Biochemist: The target is a putative RNase H-like HicB family nuclease from Actinopolymorpha: MNEKTRTYRAVAVREDAWWLITVPELDDIVTQARCVDEIEYMARHLVAIWLEVDYDSIAVDIDLRIPSGYRAELPEAEQPGPA

The starting nanobody, numbered sequentially along its chain, is: QVQLQESGGGLVQAGGSLRLSCAASGNISRFIEMGWYRQAPGKERELVASIDSVGGTNYADSVKGRFTISRDNAKNTVYLQMNSLKPEDTAVYYCAAADPKTGREYFRSPNSMDYWGQGTQVTVSS

Backbone model:
């Protein structure tokens, strides 16, 4: 009835040609994404497989960390807002 | 600990086909990536094909269009379909998998998968 979807924080860091995704509260488990558009999907899927729950039963909140100088190669949707 | 067991290797004539299987003792849906590697005598082990947890695949250029990686989560098995085999494909083929807890090393070095099978010999005669 009143069960809230639990949200997990995932940290995404650009590493060369991909994004490294870490979920600190779940023992720093990791996965990757090739582009920023995939980050939320890959993070959410990682959490679901780790916890052995349905993909739709959890949510993720992406902490997107962009290295200096990277944004020129991102689509506008991939760049974070001002801090 | 997860155990990986390859099968399906053997001797085949050039132009022929083989299907390799990798059976896992654990639930393969938990790995962030599984793949097939090969090593010929005197050469370094190389990635042949990999498949991630959502079905995304990657292939070495030398096998694109000839090899297909797939998985069957219900059977805890990953397959490598090898068509149009060439003598240059002769090698020991290894199944490997990366775990979410330790997979950071895999992304820095793809040959650093967490679990490895014992290998199966594929020999392609001319």
């Amino acid at each position: 009835m009143n069960e809230k979807t639990r949200t997990y924080r995932a940290v995404a860091v650009r590493e060369d040609a991909w994004w490294l995704i870490t979920v600190p509260e779940l023992d720093d488990i990791v996965t990757q994404a090739r582009c920023v558009d995939e980050i939320e999907y890959m993070a959410r899927h990682l959490v679901a497989i780790w916890l052995e729950v349905d993909y739709d039963s959890i949510a993720v909140d992406i902490d997107l960390r962009i290295p200096s100088g990277y944004r020129a190669e991102l689509p506008e949707a991939e760049q974070p807002g001002p801090a | 600990q997860v155990q990986l067991q390859e099968s399906g290797g053997g001797l085949v004539q050039a132009g022929g086909s083989l299907r390799l299987s990798c059976a896992a003792s654990g639930n393969i849906s938990r790995f962030i990536e599984m793949g097939w590697y090969r090593q010929a005598p005197g050469k370094e082990r190389e990635l042949v094909a990999s498949i991630d947890s959502v079905g995304g695949t990657n292939y070495a250029d030398s096998v694109k269009g000839r090899f297909t990686i797939s998985r069957d989560n219900a059977k805890n098995t990953v397959y490598l379909q090898m068509n149009s085999l060439k003598p240059e494909d002769t090698a020991v083929y290894y199944c490997a998998a990366a775990d979410p807890k330790t997979g950071r090393e895999y992304f820095r070095s793809p040959n650093s998968m967490d679990y490895w099978g014992q290998g199966t010999q594929v020999t392609v005669s001319s």

Structural biologist: All structures here, and all verdicts on whether binding rises, falls or holds, are computed rather than measured.

Biochemist: Would the K101G and S109D edits in CDR3 hurt the binder's grip on the target?

Structural biologist: Yes, they are predicted to weaken it. Glycine removes K101's salt bridge to target D27 and its packing against target W50, while S109 has no lasting contact to lose. The candidate finds no reliable pose, so the start remains the working design.

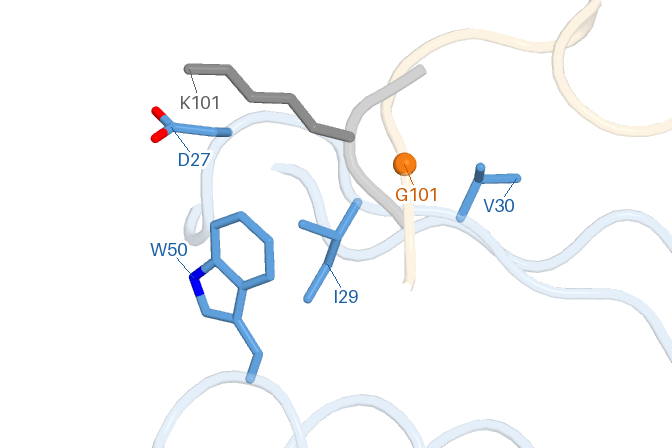
K101G near target D27 and W50, with the old side chain gray, the new one orange and target residues blue. Throughout, dashed lines are the polar contacts of just the one model drawn; the text counts only contacts that most of the models share.

Biochemist: Any binding benefit from E33I in CDR1 with D52N and V54A in CDR2?

Structural biologist: No predicted benefit, no harm. The smaller A54 keeps target Y41 and M42 but loses H45. Binder I33 grazes target Q32 as glutamate does, and N52 brushes target M42. The pose shifts, and binder R104 leaves target L20. The edits aren't kept.

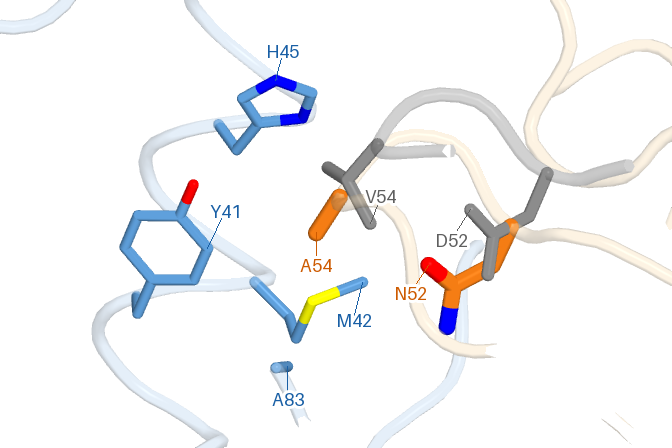
V54A and D52N with target Y41, M42 and H45.

Biochemist: Do S29R in CDR1 and F107S in CDR3 reduce affinity?

Structural biologist: Yes, predicted affinity falls, and the placement becomes uncertain. Binder S29 only skims target I49, but F107 rests against target W18, L20, T31 and Q32. Serine probably can't cover that partly hydrophobic patch, though the bulky arginine may also matter.

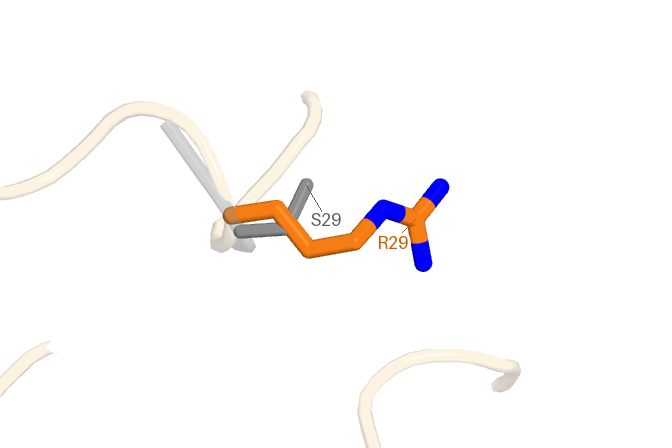
S29R laid onto the earlier pose, with no target residue close enough to draw.

Biochemist: Would V54A with N58D, both in CDR2, hurt the grip?

Structural biologist: No, the predicted grip improves greatly, and this becomes the working design. A54 sits against E38, Y41 and M42 on the target's helix. Binder E33 gains a salt bridge to target R34, binder D52 settles against that arginine, and binder S29 gains a backbone hydrogen bond to target H45.

Alanine may let the loop seat closer. D58 only brushes R34, as asparagine does, although its charge could help. Neither edit can take sole credit.

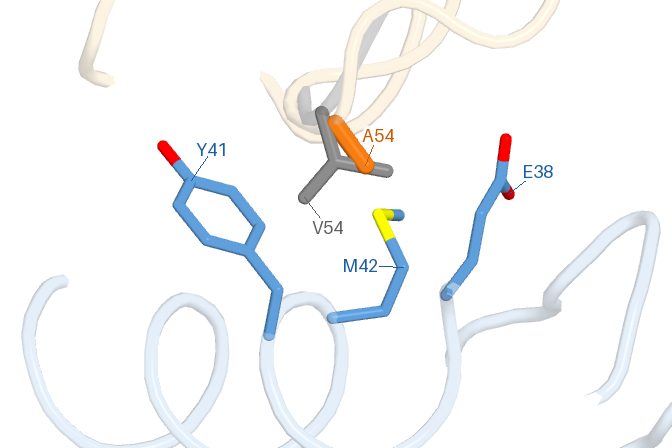
V54A with target E38, Y41 and M42, the old binder laid onto the new pose.

Biochemist: Any binding benefit from A54Y and K101E?

Structural biologist: None. They're a large predicted liability, leaving no dependable pose. Tyrosine may be too big for alanine's place against the helix. Binder K101 now bonds backbone to backbone with target V30, and glutamate there could bring unwelcome charge near target D27.

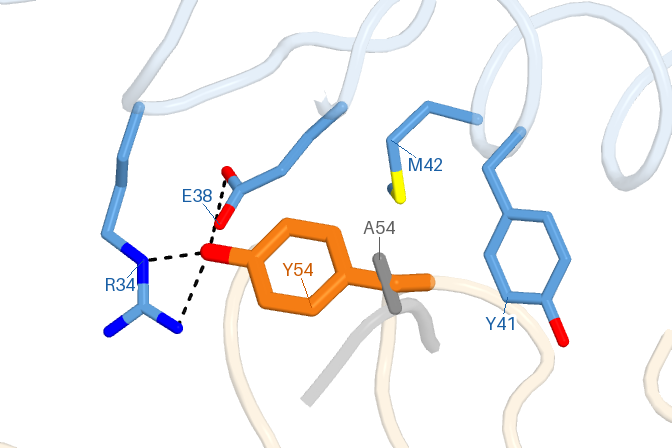
A54Y with target R34, E38, Y41 and M42.

Biochemist: Do K101G and F107Y reduce affinity?

Structural biologist: Yes, sharply in the prediction, with no convincing pose. Glycine could still make the backbone bond to target V30, but it loosens the loop. Tyrosine adds a hydroxyl where F107 meets target T31 and Q32, perhaps without room or a partner for it.

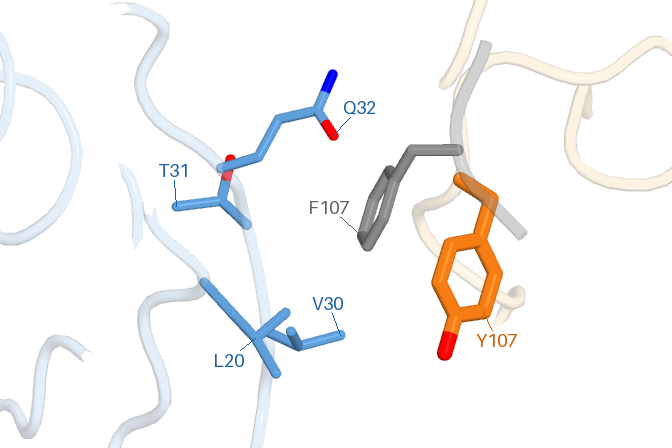
F107Y laid onto the earlier pose, with target L20, V30, T31 and Q32.

Biochemist: Would D58N with K101R hurt the grip?

Structural biologist: Yes, the modelled grip is far weaker, and no pose is trustworthy. Arginine preserves the charge at binder 101, and D58 only grazes target R34, so the contacts explain little. Losing a negative charge near R34 is one possibility.

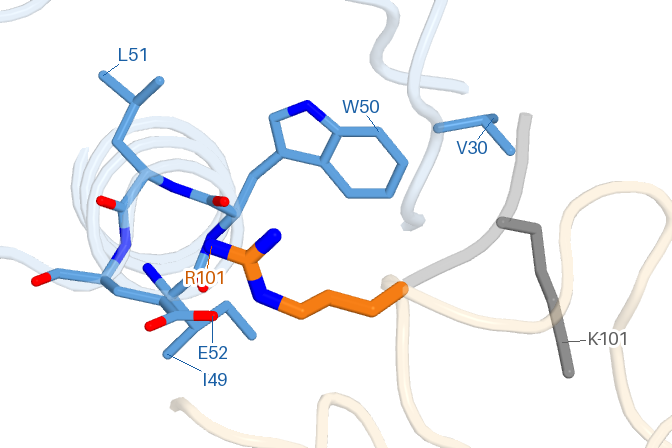
K101R laid onto the earlier pose, with target V30, I49 and W50.

Biochemist: Any binding benefit from S50G in CDR2 with G103S and R104N in CDR3?

Structural biologist: None, and the predicted cost is large. Binder 50 loses its hydrogen bond to target R34, and 103 its backbone bond to target D28. R104 forms a salt bridge with target E15 and leans on target L20, whereas the short, neutral asparagine merely brushes target V30. Binder S29, D52 and A54 lose contacts too, suggesting the whole interface loosens.

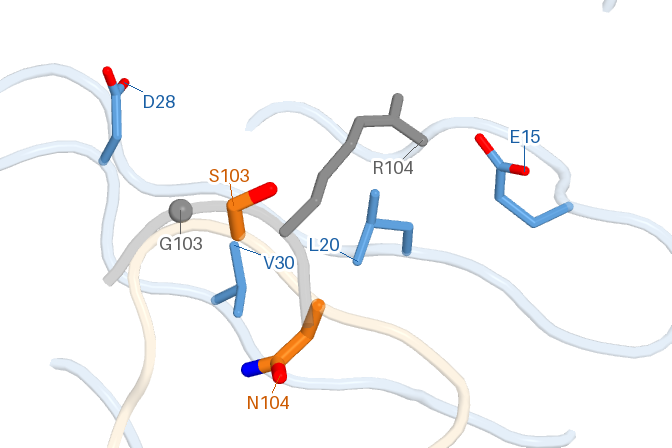
R104N and G103S with target E15, L20, D28 and V30.

Biochemist: Do R30E in CDR1 and R104F reduce affinity?

Structural biologist: Yes, expected affinity drops steeply, with no settled pose. Phenylalanine can't replace R104's salt bridge to target E15. Binder R30 hardly reaches target I49, but swapping out both arginines makes the binder more negative, which may suit this acidic target poorly.

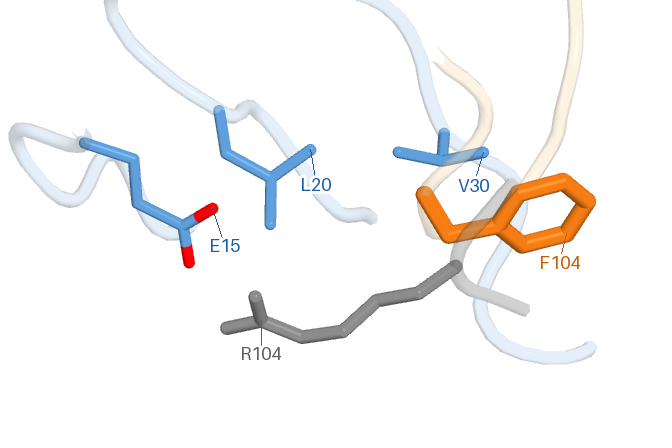
R104F laid onto the earlier pose, with target E15, L20 and V30.

Biochemist: Would S50T with T102Y in CDR3 hurt the grip?

Structural biologist: Yes, binding is predicted to weaken. Y102 keeps threonine's contact with target W50 and adds target I29, but binder T50 loses serine's hydrogen bond to target R34. Its extra methyl may misalign the hydroxyl, and the added packing apparently doesn't compensate.

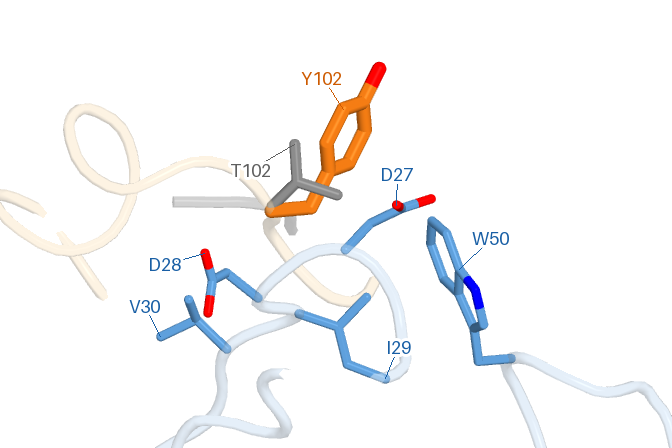
T102Y with target D27, I29 and W50.

Biochemist: Any binding benefit from D52N and F107L?

Structural biologist: Yes, a predicted benefit, and both carry forward. Binder D52 forms a salt bridge with target R34 but sits close to the like charge of target E38. Asparagine hydrogen-bonds to E38 instead and still contacts target M42, plausibly trading repulsion for attraction. L107 gives up target T31 and Q32, while neighboring binder Y106 gains target L20 and V30, so either edit could contribute.

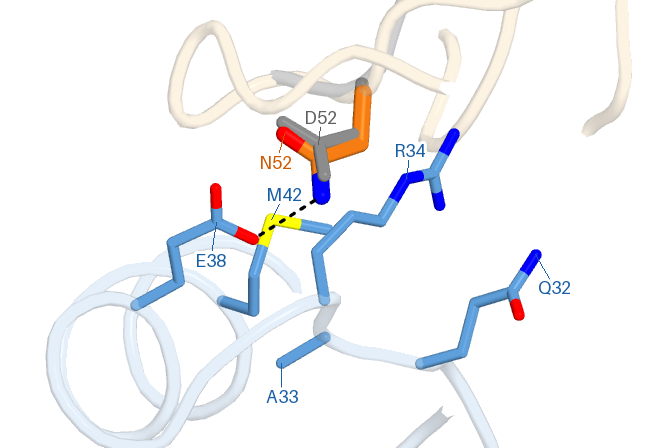
D52N with target R34, E38 and M42.

Biochemist: Do N52D and Y106F reduce affinity?

Structural biologist: Yes, they lower it in the prediction. D52 regains the salt bridge to target R34, but faces target E38 with a like charge instead of a hydrogen bond. F106 keeps target V30 but loses L20 and the hydrogen bond to Q32. Both losses probably count.

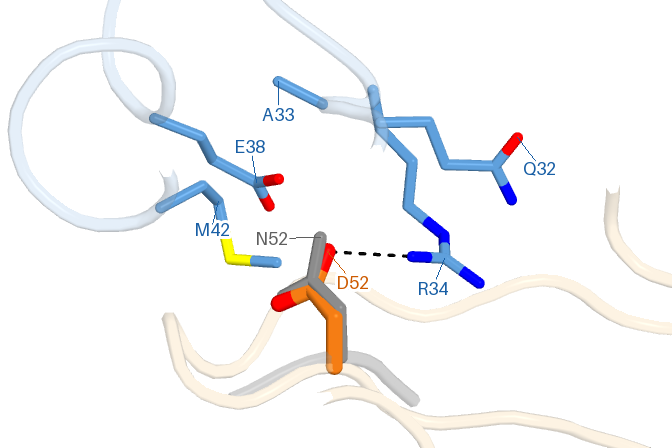
N52D with target R34, E38 and M42.

Biochemist: Would S50H and G56Y in CDR2, with K101D, hurt the grip?

Structural biologist: Yes, severely in the model, which yields no credible pose. Binder S50 hydrogen-bonds to target R34, and G56's backbone to target E38, so rings may crowd this close approach. Aspartate also puts negative charge beside the backbone pairing with target V30.

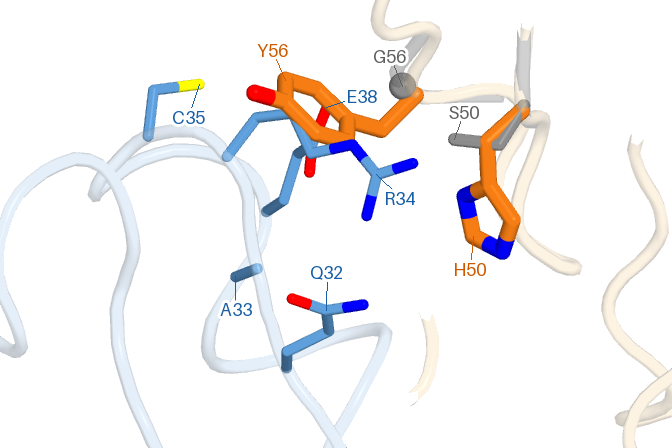
G56Y and S50H laid onto the earlier pose, with target Q32, R34 and E38.

Biochemist: Any binding benefit from K101G, E105W and L107F, all in CDR3?

Structural biologist: Yes, a computed gain, making this the working design. Neither E105 nor L107 holds a lasting contact, whereas W105 lies against target Q32 and F107 against target W18. These broad rings probably cover the target's strands better. G101 keeps the backbone bond to target V30, so glycine's earlier setbacks seem to depend on context.

Binder E33 gains a hydrogen bond to target Q32, and T102 reaches target I29. In exchange, binder G103 releases target D28, and Y106 leaves target L20 and V30.

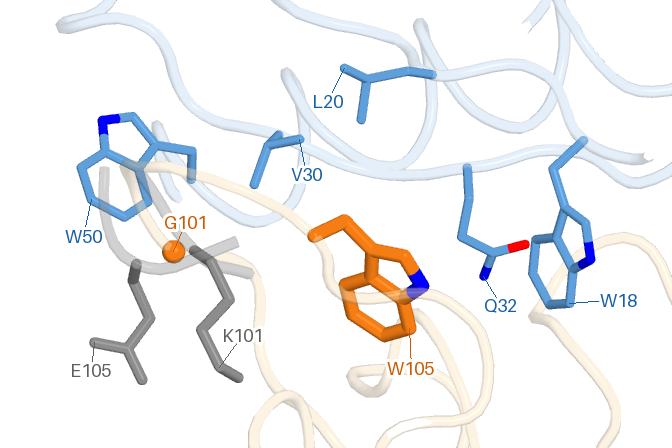
K101G and E105W with target W18, V30, Q32 and W50.

Biochemist: Do R30H, D58N and R104Y reduce affinity?

Structural biologist: Yes, the predicted loss is large and the pose unresolved. Binder D58 now rests on target W18, while R30 only skims target H45 and I49, and R104 target E15. Such light contacts don't explain it, though all three edits remove a charge.

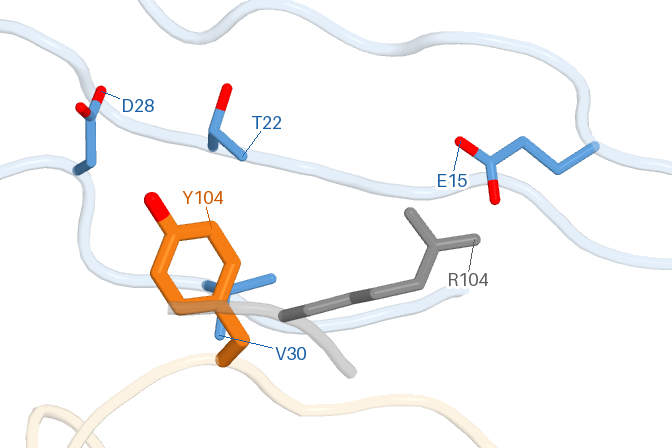
R104Y laid onto the earlier pose, with target E15, T22, D28 and V30.

Biochemist: Would N52D with G56R hurt the grip?

Structural biologist: Yes, it is predicted to weaken greatly, with no reliable placement. Binder N52 hydrogen-bonds to target E38, and G56's backbone to both R34 and E38. Aspartate likely restores the repulsion, while arginine brings bulk and positive charge beside R34.

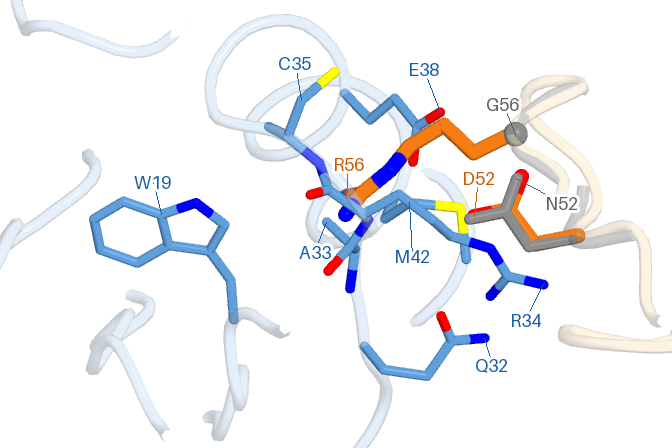
N52D and G56R laid onto the earlier pose, with target R34, E38 and M42.

Biochemist: Any binding benefit from E33Y, N52D and G55F?

Structural biologist: None. They're a major predicted liability, and no clear pose emerges. Binder E33 hydrogen-bonds to target Q32 and pairs with R34's charge, which tyrosine can't do. D52 would again face target E38. G55 makes no lasting contact, but phenylalanine might strain CDR2.

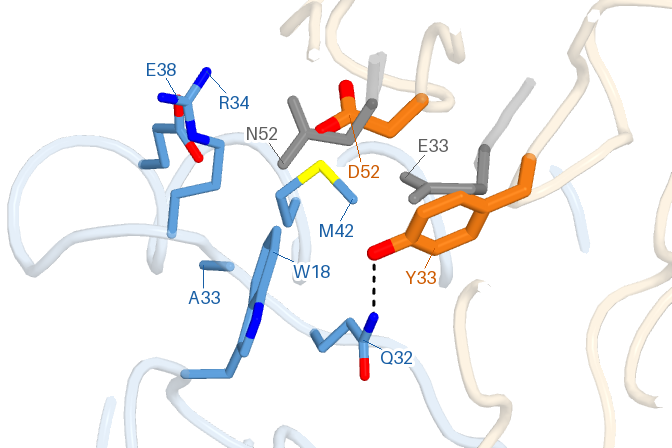
N52D and E33Y laid onto the earlier pose, with target Q32, R34 and E38.

Biochemist: Do W105Q and F107I reduce affinity?

Structural biologist: Yes, modelled affinity falls. Binder Q105 leaves target Q32 and only brushes L20. I107 keeps target W18 and adds Q32, so the loss of tryptophan's broad face is the likelier cause, though that isn't isolated.

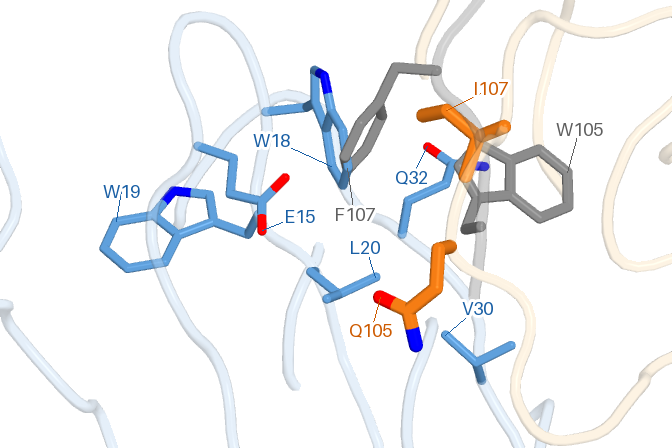
F107I and W105Q with target W18, L20 and Q32.

Biochemist: Which design comes out best overall?

Structural biologist: The one carrying D52N, V54A, N58D, K101G and E105W, with F107 restored. It has a confidently modelled interface and is predicted to bind far better than the start: QVQLQESGGGLVQAGGSLRLSCAASGNISRFIEMGWYRQAPGKERELVASINSAGGTDYADSVKGRFTISRDNAKNTVYLQMNSLKPEDTAVYYCAAADPGTGRWYFRSPNSMDYWGQGTQVTVSS

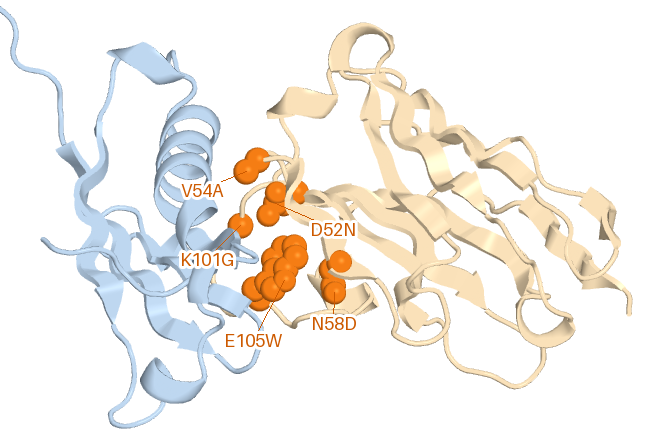
The final complex, target pale blue and binder pale orange, with side chains that differ from the start as orange spheres.

Biochemist: What does this target want from a binder?

Structural biologist: The predictions favor a compact, polar fit around target R34 and E38: binder E33 for the salt bridge, S50 and neutral N52 for hydrogen bonds, and G56 for close backbone contact. A small A54 suits the helix at target Y41 and M42, while binder S29 and S53 bond to target H45.

In CDR3, they favor P100 against target L46 and I49, a backbone bond from 101 to target V30, and T102 against target D27 and I29. Aromatic W105 and F107 cover target Q32 and W18, with binder D58 also on W18.

They disfavor bulk at binder 50, 54 and 56, acidic residues at 52 and 101, and replacing R30, D58 or R104. Since every candidate combines edits, each single-position preference remains an inference.